# Side-chain replacements in a minibinder against UgpE

The target was the permease protein UgpE of a glycerol-3-phosphate ABC transporter from Actinomycetes, possibly a single domain of it.

Target sequence: MAADDWLYLVTDIEVDGPWPGPNSMRSFASVAVRETGEEVDAFEAVLEPLPGAAPHPDTLAWFQGHPEAWAAATTDPEPVPEVMSRWVEWVRSLPRPRAFAASPIAFDGTWMDHYLRRFTRYGLTQGPYETDTLFDHGALCLRSYAAAVLGRPVGEISPHTLPPEWLGEAGHTHRAIDDARGYAHLLGELMRRSGAVR

Starting binder sequence: MISEELKKEIEPYKDELKEIAKEVIKEYGVDPKNPRNVGANILFKIQISADEGELTKLEELVYNAFRRLRKKYPIKDMILAVASIIKD

In silico complex, binder last:
């Protein structure tokens, strides 16, 4: 790979409430793709709840109405420190330059950063003098990017308002890896339409 | 469709699954004529119990089986196999 070819780690999460700490991230996936949309590698994990955490009652009630989504997000969980360490080693094994991407970045990024800082020595972004970092860019927001490409207000961008073919295969399945692959396909569309790919 | 191998691996837990099915139908008001939704609710209930450290002995047997099978089969296939077993 050429030194200037970026790798994008498109990440999606499933959480049991709005607050990292009181609530838990129950699964996540990262799909490493080139700006063309070519998938290079993937990481998927299901996590045990954080010690002392509980699902938010409203979120649990929603999952009770969608038990297949709960099963996909939570079955056969692994200890959180082991998962986060394994994800860090996986990221470090990938070529640079690397970017972290999500839709929206502030949701998935905040949860991932919380887990990284709590269970590892890393974060998505680090101080200006740190040299041992995971990403060359920790904050690519696919929702904001899509808004710019479509010429629409960012508040109007969602999976339901995007052209369906931009997400690849049909719809969200509540399984993080499937959703991450949909957003990885979106990245390729956005790069192509913005002229970032040649 | 679901594999015959997966059905055979779940079959030994048929009685346990049917007992848990009765509990989820009653507790969650699930339609017993929708075995796929009943099956999904079985996985839901068992994982909640596991997270809380409150698995019953019956639930624990099924939970351990699900953990082994999850490594080989997608969740959709597991739900469909449970649905098939409890329907019989």
């Amino acid at each position: 790979m050429a030194a200037d070819d970026w790798l994008y780690l498109v990440t999606d999460i499933e959480v049991d409430g709005p607050w990292p700490g009181p609530n838990s991230m129950r699964s996540f996936a990262s799909v490493a793709v080139r700006e063309t949309g070519e998938e290079v590698d993937a990481f998927e994990a299901v996590l045990e709840p954080l010690p002392g955490a509980a699902p938010h009652p409203d979120t649990l009630a929603w999952f009770q109405g969608h038990p297949e989504a709960w099963a996909a997000a939570t079955t056969d969980p692994e200890p959180v420190p082991e998962v986060m360490s394994r994800w860090v080693e996986w990221v470090r094994s990938l070529p640079r330059p690397r970017a972290f991407a999500a839709s929206p970045i502030a949701f998935d990024g905040t949860w991932m950063d919380h887990y990284l800082r709590r269970f590892t020595r890393y974060g998505l972004t680090q101080g200006p003098y740190e040299t041992d970092t995971l990403f060359d860019h920790g904050a690519l927001c696919l929702r904001s990017y899509a808004a710019a490409v479509l010429g629409r207000p960012v508040g109007e961008i969602s999976p339901h308002t995007l052209p369906p073919e931009w997400l690849g295969e049909a719809g969200h399945t509540h399984r993080a890896i499937d959703d991450a692959r949909g957003y990885a396909h979106l990245l390729g569309e956005l790069m192509r339409r913005s002229g970032a790919v040649r | 469709m679901i594999s015959e191998e997966l059905k055979k691996e779940i079959e030994p837990y048929k009685d346990e699954l049917k007992e848990i099915a009765k509990e989820v139908i009653k507790e969650y008001g699930v339609d017993p004529k929708n075995p796929r939704n009943v099956g999904a609710n079985i996985l839901f209930k068992i994982q909640i119990s596991a997270d809380e450290g409150e698995l019953t002995k019956l639930e624990e047997l099924v939970y351990n089986a699900f953990r082994r099978l999850r490594k080989k089969y997608p969740i959709k296939d597991m739900i469909l196999a449970v649905a098939s077993i409890i329907k019989d």

All structures and effects on binding were computed from a model's assessment of the interface, and none was measured.

1. The first replacement, I48→M, altered a residue of binder helix 3 that rested against the target's W70. It was computed to be unfavorable, and the starting design remained the parent sequence. The variant could not be placed reliably on the target. A flexible methionine may have supported the tryptophan ring less well than the branched isoleucine.

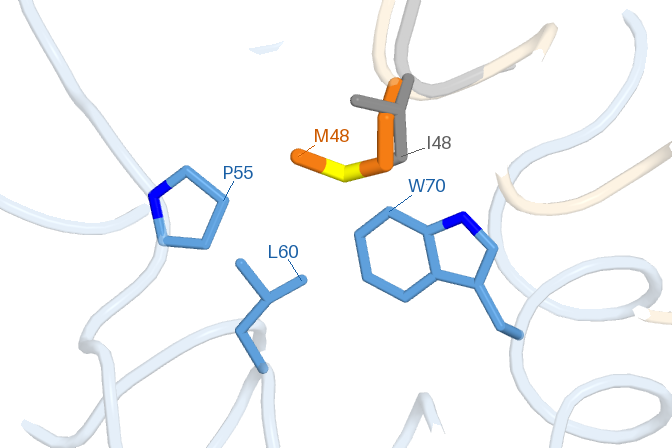
I48→M is shown near target P55, L60 and W70, with the old side chain in gray, the new one in orange and target residues in blue. Throughout, dashed lines are the polar contacts of just the one model drawn; some don't hold up in repeat predictions, and the text doesn't count them.

2. In binder helix 2, Y28 lay against the target's Q64, and Y28→F removed its hydroxyl group. The computed effect was unfavorable. No dependable binding arrangement emerged, which suggested that a polar tip was useful beside the glutamine, although no hydrogen bond had been identified there.

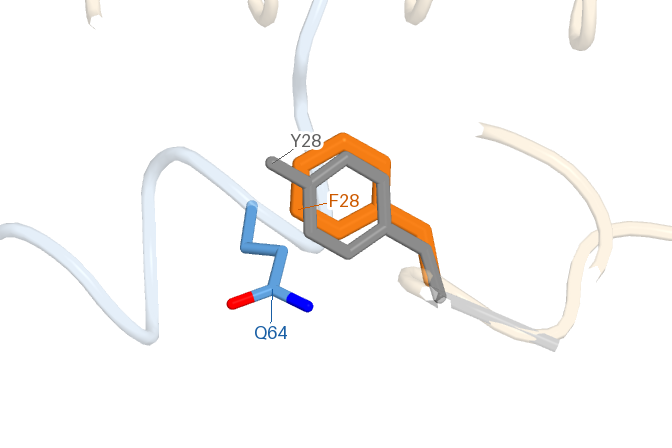
Y28→F is overlaid on the parent pose beside target Q64.

3. This step combined A40→Y, N41→R and F44→W in helix 3. A40 and N41 had touched the target's P67, while F44 had nestled among target L60, F63, Q64 and W70. The combination was computed to be unfavorable and left the binder's position uncertain. Three enlarged side chains may have crowded the interface, but none could be blamed individually.

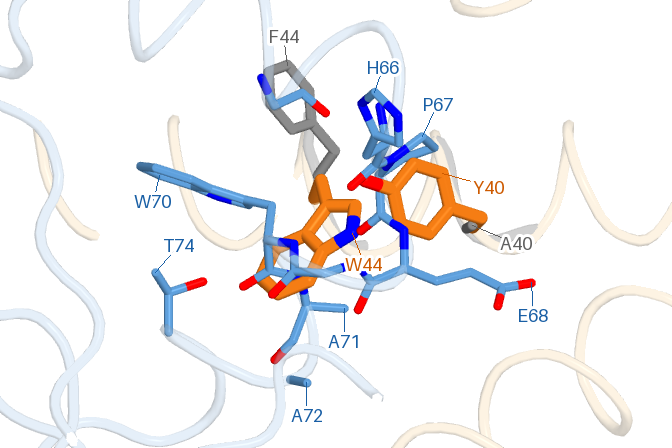
F44→W and A40→Y are superimposed on the parent pose near target F63, P67, E68 and W70.

4. A40→E put a carboxylate where the binder had presented only a methyl group to the target's P67. The prediction was unfavorable, with no well-defined complex. Added bulk was one plausible cause, and repulsion from the nearby target E68 was another.

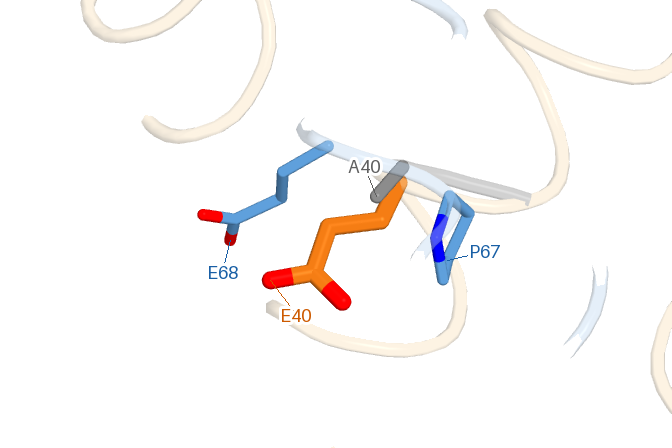
A40→E is laid onto the parent pose with target P67 and E68.

5. R70→K shortened a basic residue of binder helix 4 that contacted target T75 and D76 and sat near the like-charged target R175. This replacement was computed to be unfavorable, and its contacts could not be assigned. Since the charge was preserved, the reach or flat guanidinium group of arginine may have mattered.

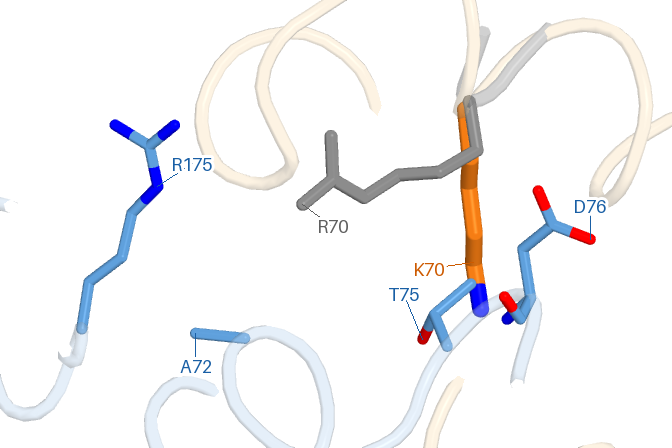
R70→K appears on the parent pose among target T75, D76 and R175.

6. With Y28→E, an acid took the place of the binder ring adjoining target Q64. The result was computed to be unfavorable, and the binding geometry was unresolved. Read with step 2, this suggested that neither a ring nor a polar group alone could substitute for tyrosine, which offers both.

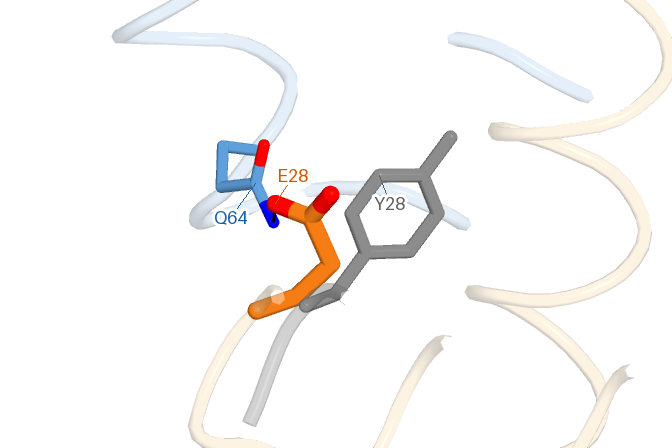
Y28→E is shown next to target Q64.

7. Y28→F, A40→I and Q47→L increased the hydrophobicity of binder positions that had touched target Q64, P67 and T74, respectively. Together they were computed to be unfavorable, yielding no trustworthy placement. Y28→F had already been detrimental alone, so little could be inferred about the other two.

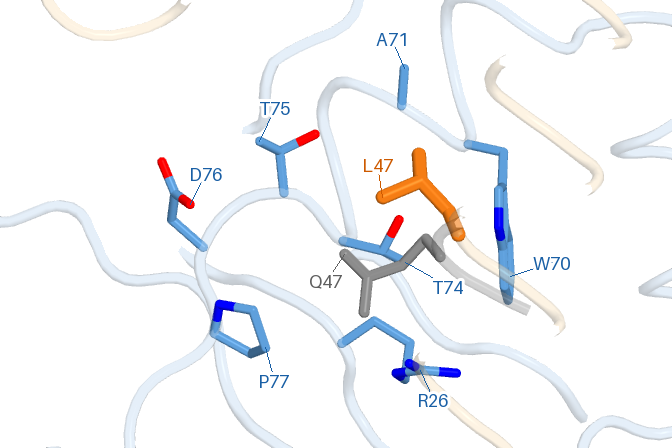
Q47→L is shown with target W70, A71, T74 and T75.

8. I75→V trimmed one carbon from a residue of binder helix 5 that leaned on target A71 and T75. The change was computed to be favorable, and the variant became the parent sequence. V75 kept both partners, so the contacts did not explain the gain, though a smaller branched group may have fitted more easily.

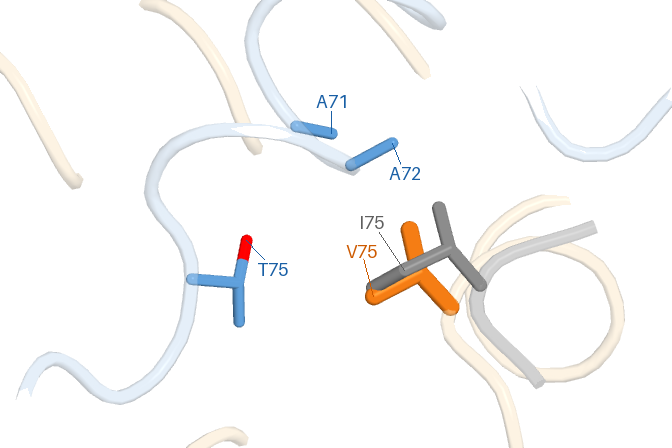
I75→V is shown facing target A71, A72 and T75.

9. D51→E lengthened an acid in binder helix 3 that formed a salt bridge with target R26 and touched target P49. Relative to the new parent sequence, the computed outcome was unfavorable, and D51 was retained. E51 made the same interactions, leaving no evident structural cause.

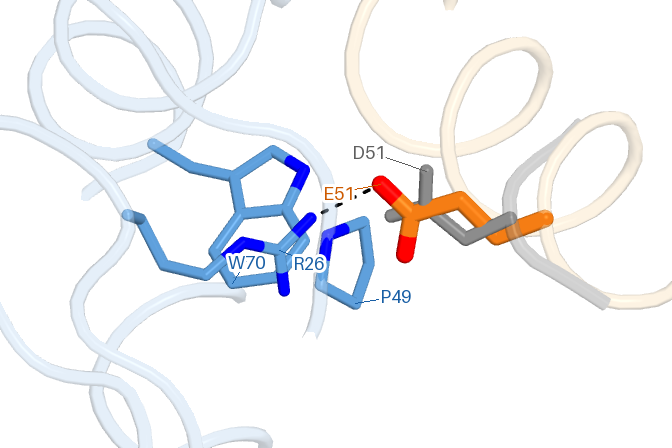
D51→E is shown alongside target R26, P49 and W70.

10. The binder's N41, which bordered target P67, was exchanged for a nonpolar residue of similar size in N41→L. This was computed to be strongly unfavorable. Leucine would ordinarily suit a proline ring, and without a credible model of the complex the loss remained unexplained.

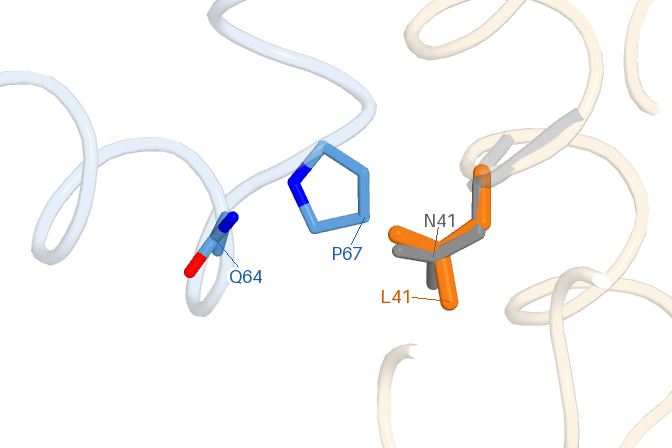
N41→L is mapped onto the parent pose near target Q64 and P67.

11. I2→V, N41→L and L43→F were introduced together. I2 lay in a binder loop with no persistent target contact, whereas N41 and L43 in helix 3 met target P67 and A71, respectively. The set was computed to be strongly favorable, and all three entered the parent sequence. L41 and F43 kept those same partners. Elsewhere, binder R67 gained a hydrogen bond to the backbone of target P77, and binder R70 came close to the like-charged target R175. Given step 10, the phenylalanine was the likeliest contributor, perhaps by covering more of the surface around the small A71, but this step did not isolate it.

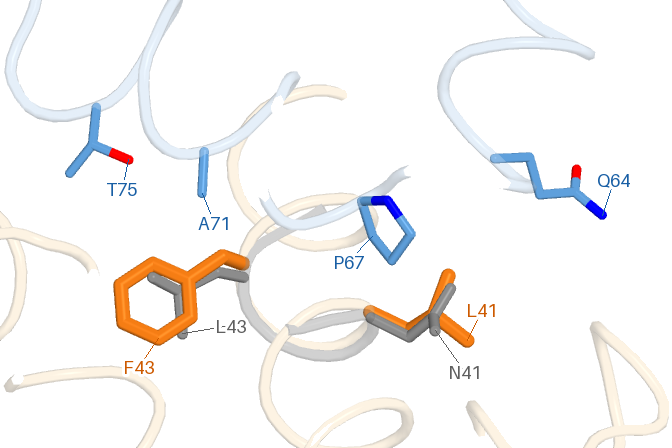
L43→F and N41→L are shown against target Q64, P67, A71 and T75.

12. F43→L restored the original binder residue opposite target A71 while keeping V2 and L41. The reversion was computed to be strongly unfavorable, and the binder no longer adopted a reliable position. The predicted gain of step 11 therefore depended on F43, whose broad ring probably seated helix 3 better than leucine did. Whether V2 or L41 also helped remained open.

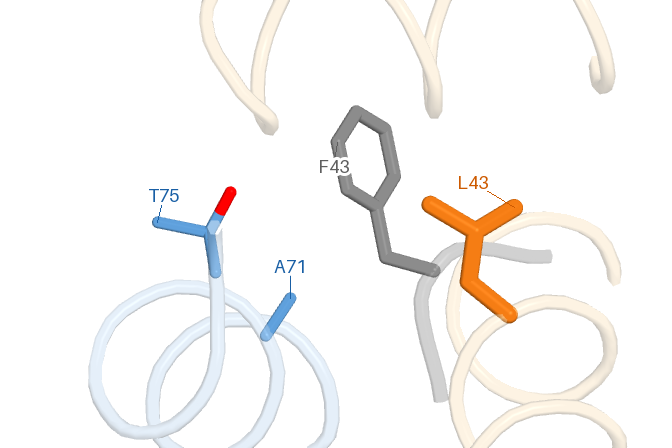
F43→L is shown opposite target A71 and T75.

13. In the parent sequence, A40 fitted against target P67 and E68, and A40→F added an aromatic ring there. The computed effect was markedly unfavorable, with no settled complex. Tyrosine, glutamate, isoleucine and phenylalanine had now all appeared here in rejected variants, consistent with a site that had room only for a small residue.

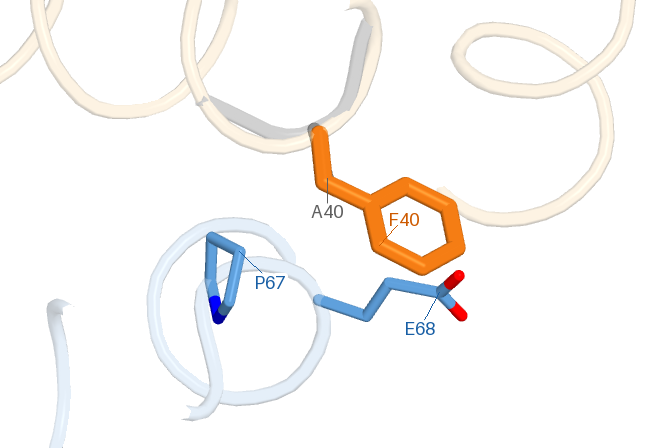
A40→F is overlaid on the parent pose beside target P67 and E68.

14. R36→Y, Q47→M and R67→H changed three polar binder residues. R36 had formed a salt bridge with target E68, Q47 had touched target T74, and R67 had paired with target D76 while hydrogen bonding to the backbone of target P77. The step was computed to be strongly unfavorable, and no convincing interface was obtained. Removing two arginines that faced acids was a likely cause, although the individual effects were not separated.

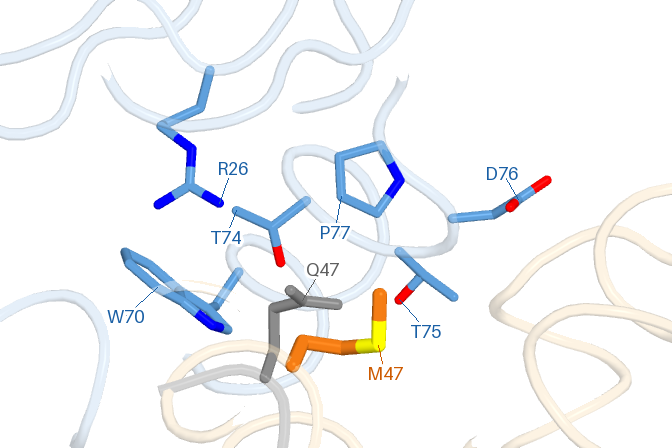
Q47→M is superimposed on the parent pose near target W70, T74, D76 and P77.

15. D51→E was applied to the parent sequence containing V2, L41 and F43, in which D51 still engaged target R26 and P49. Here it was computed to be favorable and was carried forward. E51 preserved the salt bridge and the proline contact. Binder F43 additionally reached target T75, binder Q47 shifted from target T74 to W70, binder K71 settled against target D76, and binder R70 was no longer close to target R175. The contrast with step 9 suggested that the longer acid helped only once the replacements of step 11 had adjusted how the binder sat.

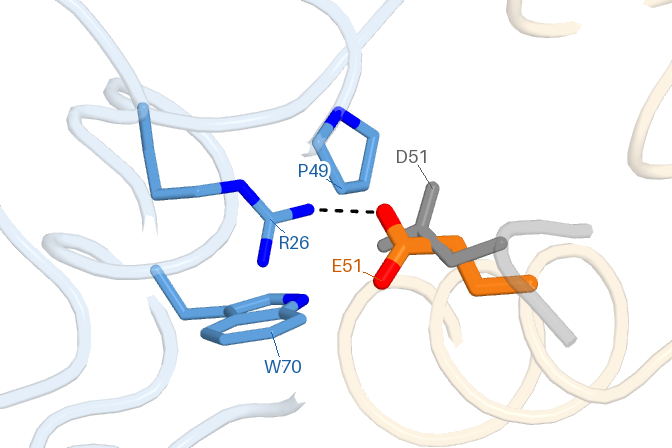
D51→E is shown with target R26, P49 and W70.

16. Y28→E, F43→S and R67→L spanned three binder helices. Y28 had adjoined target Q64, F43 had covered target A71 and T75, and R67 had held target D76 and the P77 backbone. A strongly unfavorable effect was computed, and the binder's orientation became uncertain. The loss of two rings agreed with steps 6 and 12, and the missing salt bridge may have added to the cost.

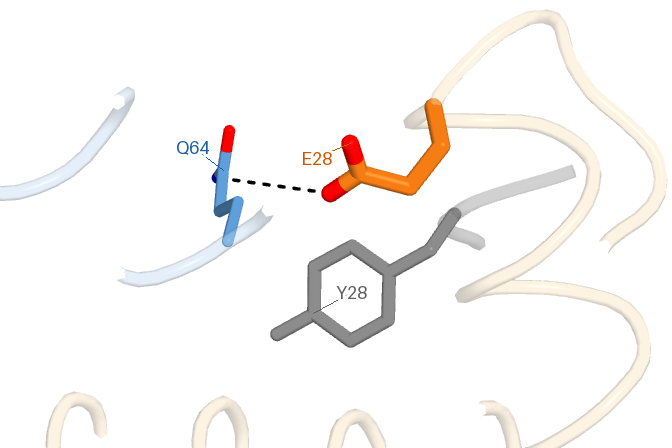
Y28→E is shown in the vicinity of target Q64.

17. F44→H, R70→E and K71→M were made in one step. Binder F44 had been surrounded by target L60, F63, Q64 and W70, binder R70 had lain along target T75 and D76, and binder K71 had formed a salt bridge with that aspartate. The variant was computed to be highly unfavorable and gave no interpretable contacts. A polar ring in a largely hydrophobic patch, the loss of positive charge around target D76, or both could have been responsible.

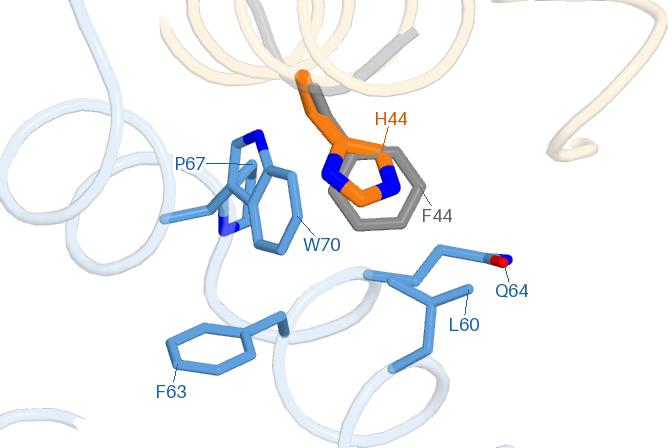
F44→H is placed on the parent pose among target L60, F63, Q64 and W70.

18. F44→I substituted an aliphatic side chain for the binder ring that contacted target L60, F63, Q64 and W70. It was computed to be strongly unfavorable, with no secure placement on the target, and the parent sequence was kept. Hydrophobicity alone appeared insufficient, and the site probably required the length and flat face of phenylalanine.

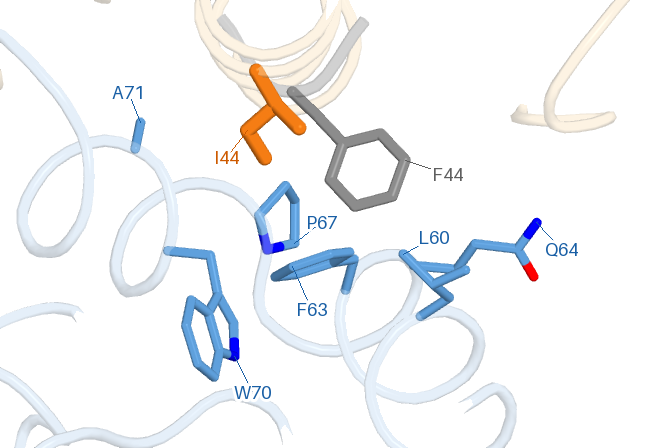
F44→I is shown amid target L60, F63, Q64 and W70.

The best design was that of step 15, which carried I2→V, N41→L, L43→F, D51→E and I75→V. Its interface was predicted with confidence and was computed to be far more favorable than that of the starting design.

Final binder sequence: MVSEELKKEIEPYKDELKEIAKEVIKEYGVDPKNPRNVGALIFFKIQISAEEGELTKLEELVYNAFRRLRKKYPVKDMILAVASIIKD

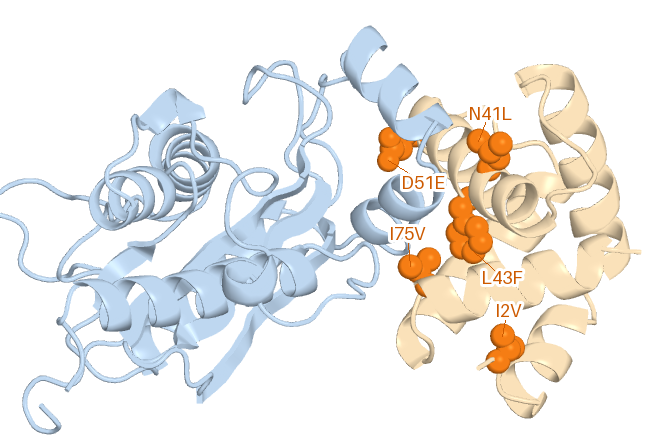
The whole final complex is shown with the target in pale blue, the binder in pale orange and the side chains that differ from the start as orange spheres.

The predictions favored an interface centered on two phenylalanines in binder helix 3, with F43 over target A71 and T75, and F44 among target L60, F63, Q64 and W70. Around them, they preferred a small A40 against target P67 and E68, a branched I48 against target L60 and W70, tyrosine at position 28 beside target Q64, and a compact V75 against target A71 and A72.

Complementary charges bordered this center in the preferred model: binder R36 faced target E68, binder E51 faced target R26, and binder R67, R70 and K71 gathered around target D76. The support for R36, R67 and K71 came only from their modelled contacts and from combined replacements. L41 and E51 depended on context, appearing in favorable variants only alongside V2 and F43. The predictions argued against bulk at binder position 40, aliphatic residues at 43 or 44, and the removal of basic residues facing the target's acids, and they disfavored even the conservative Y28→F, I48→M and R70→K.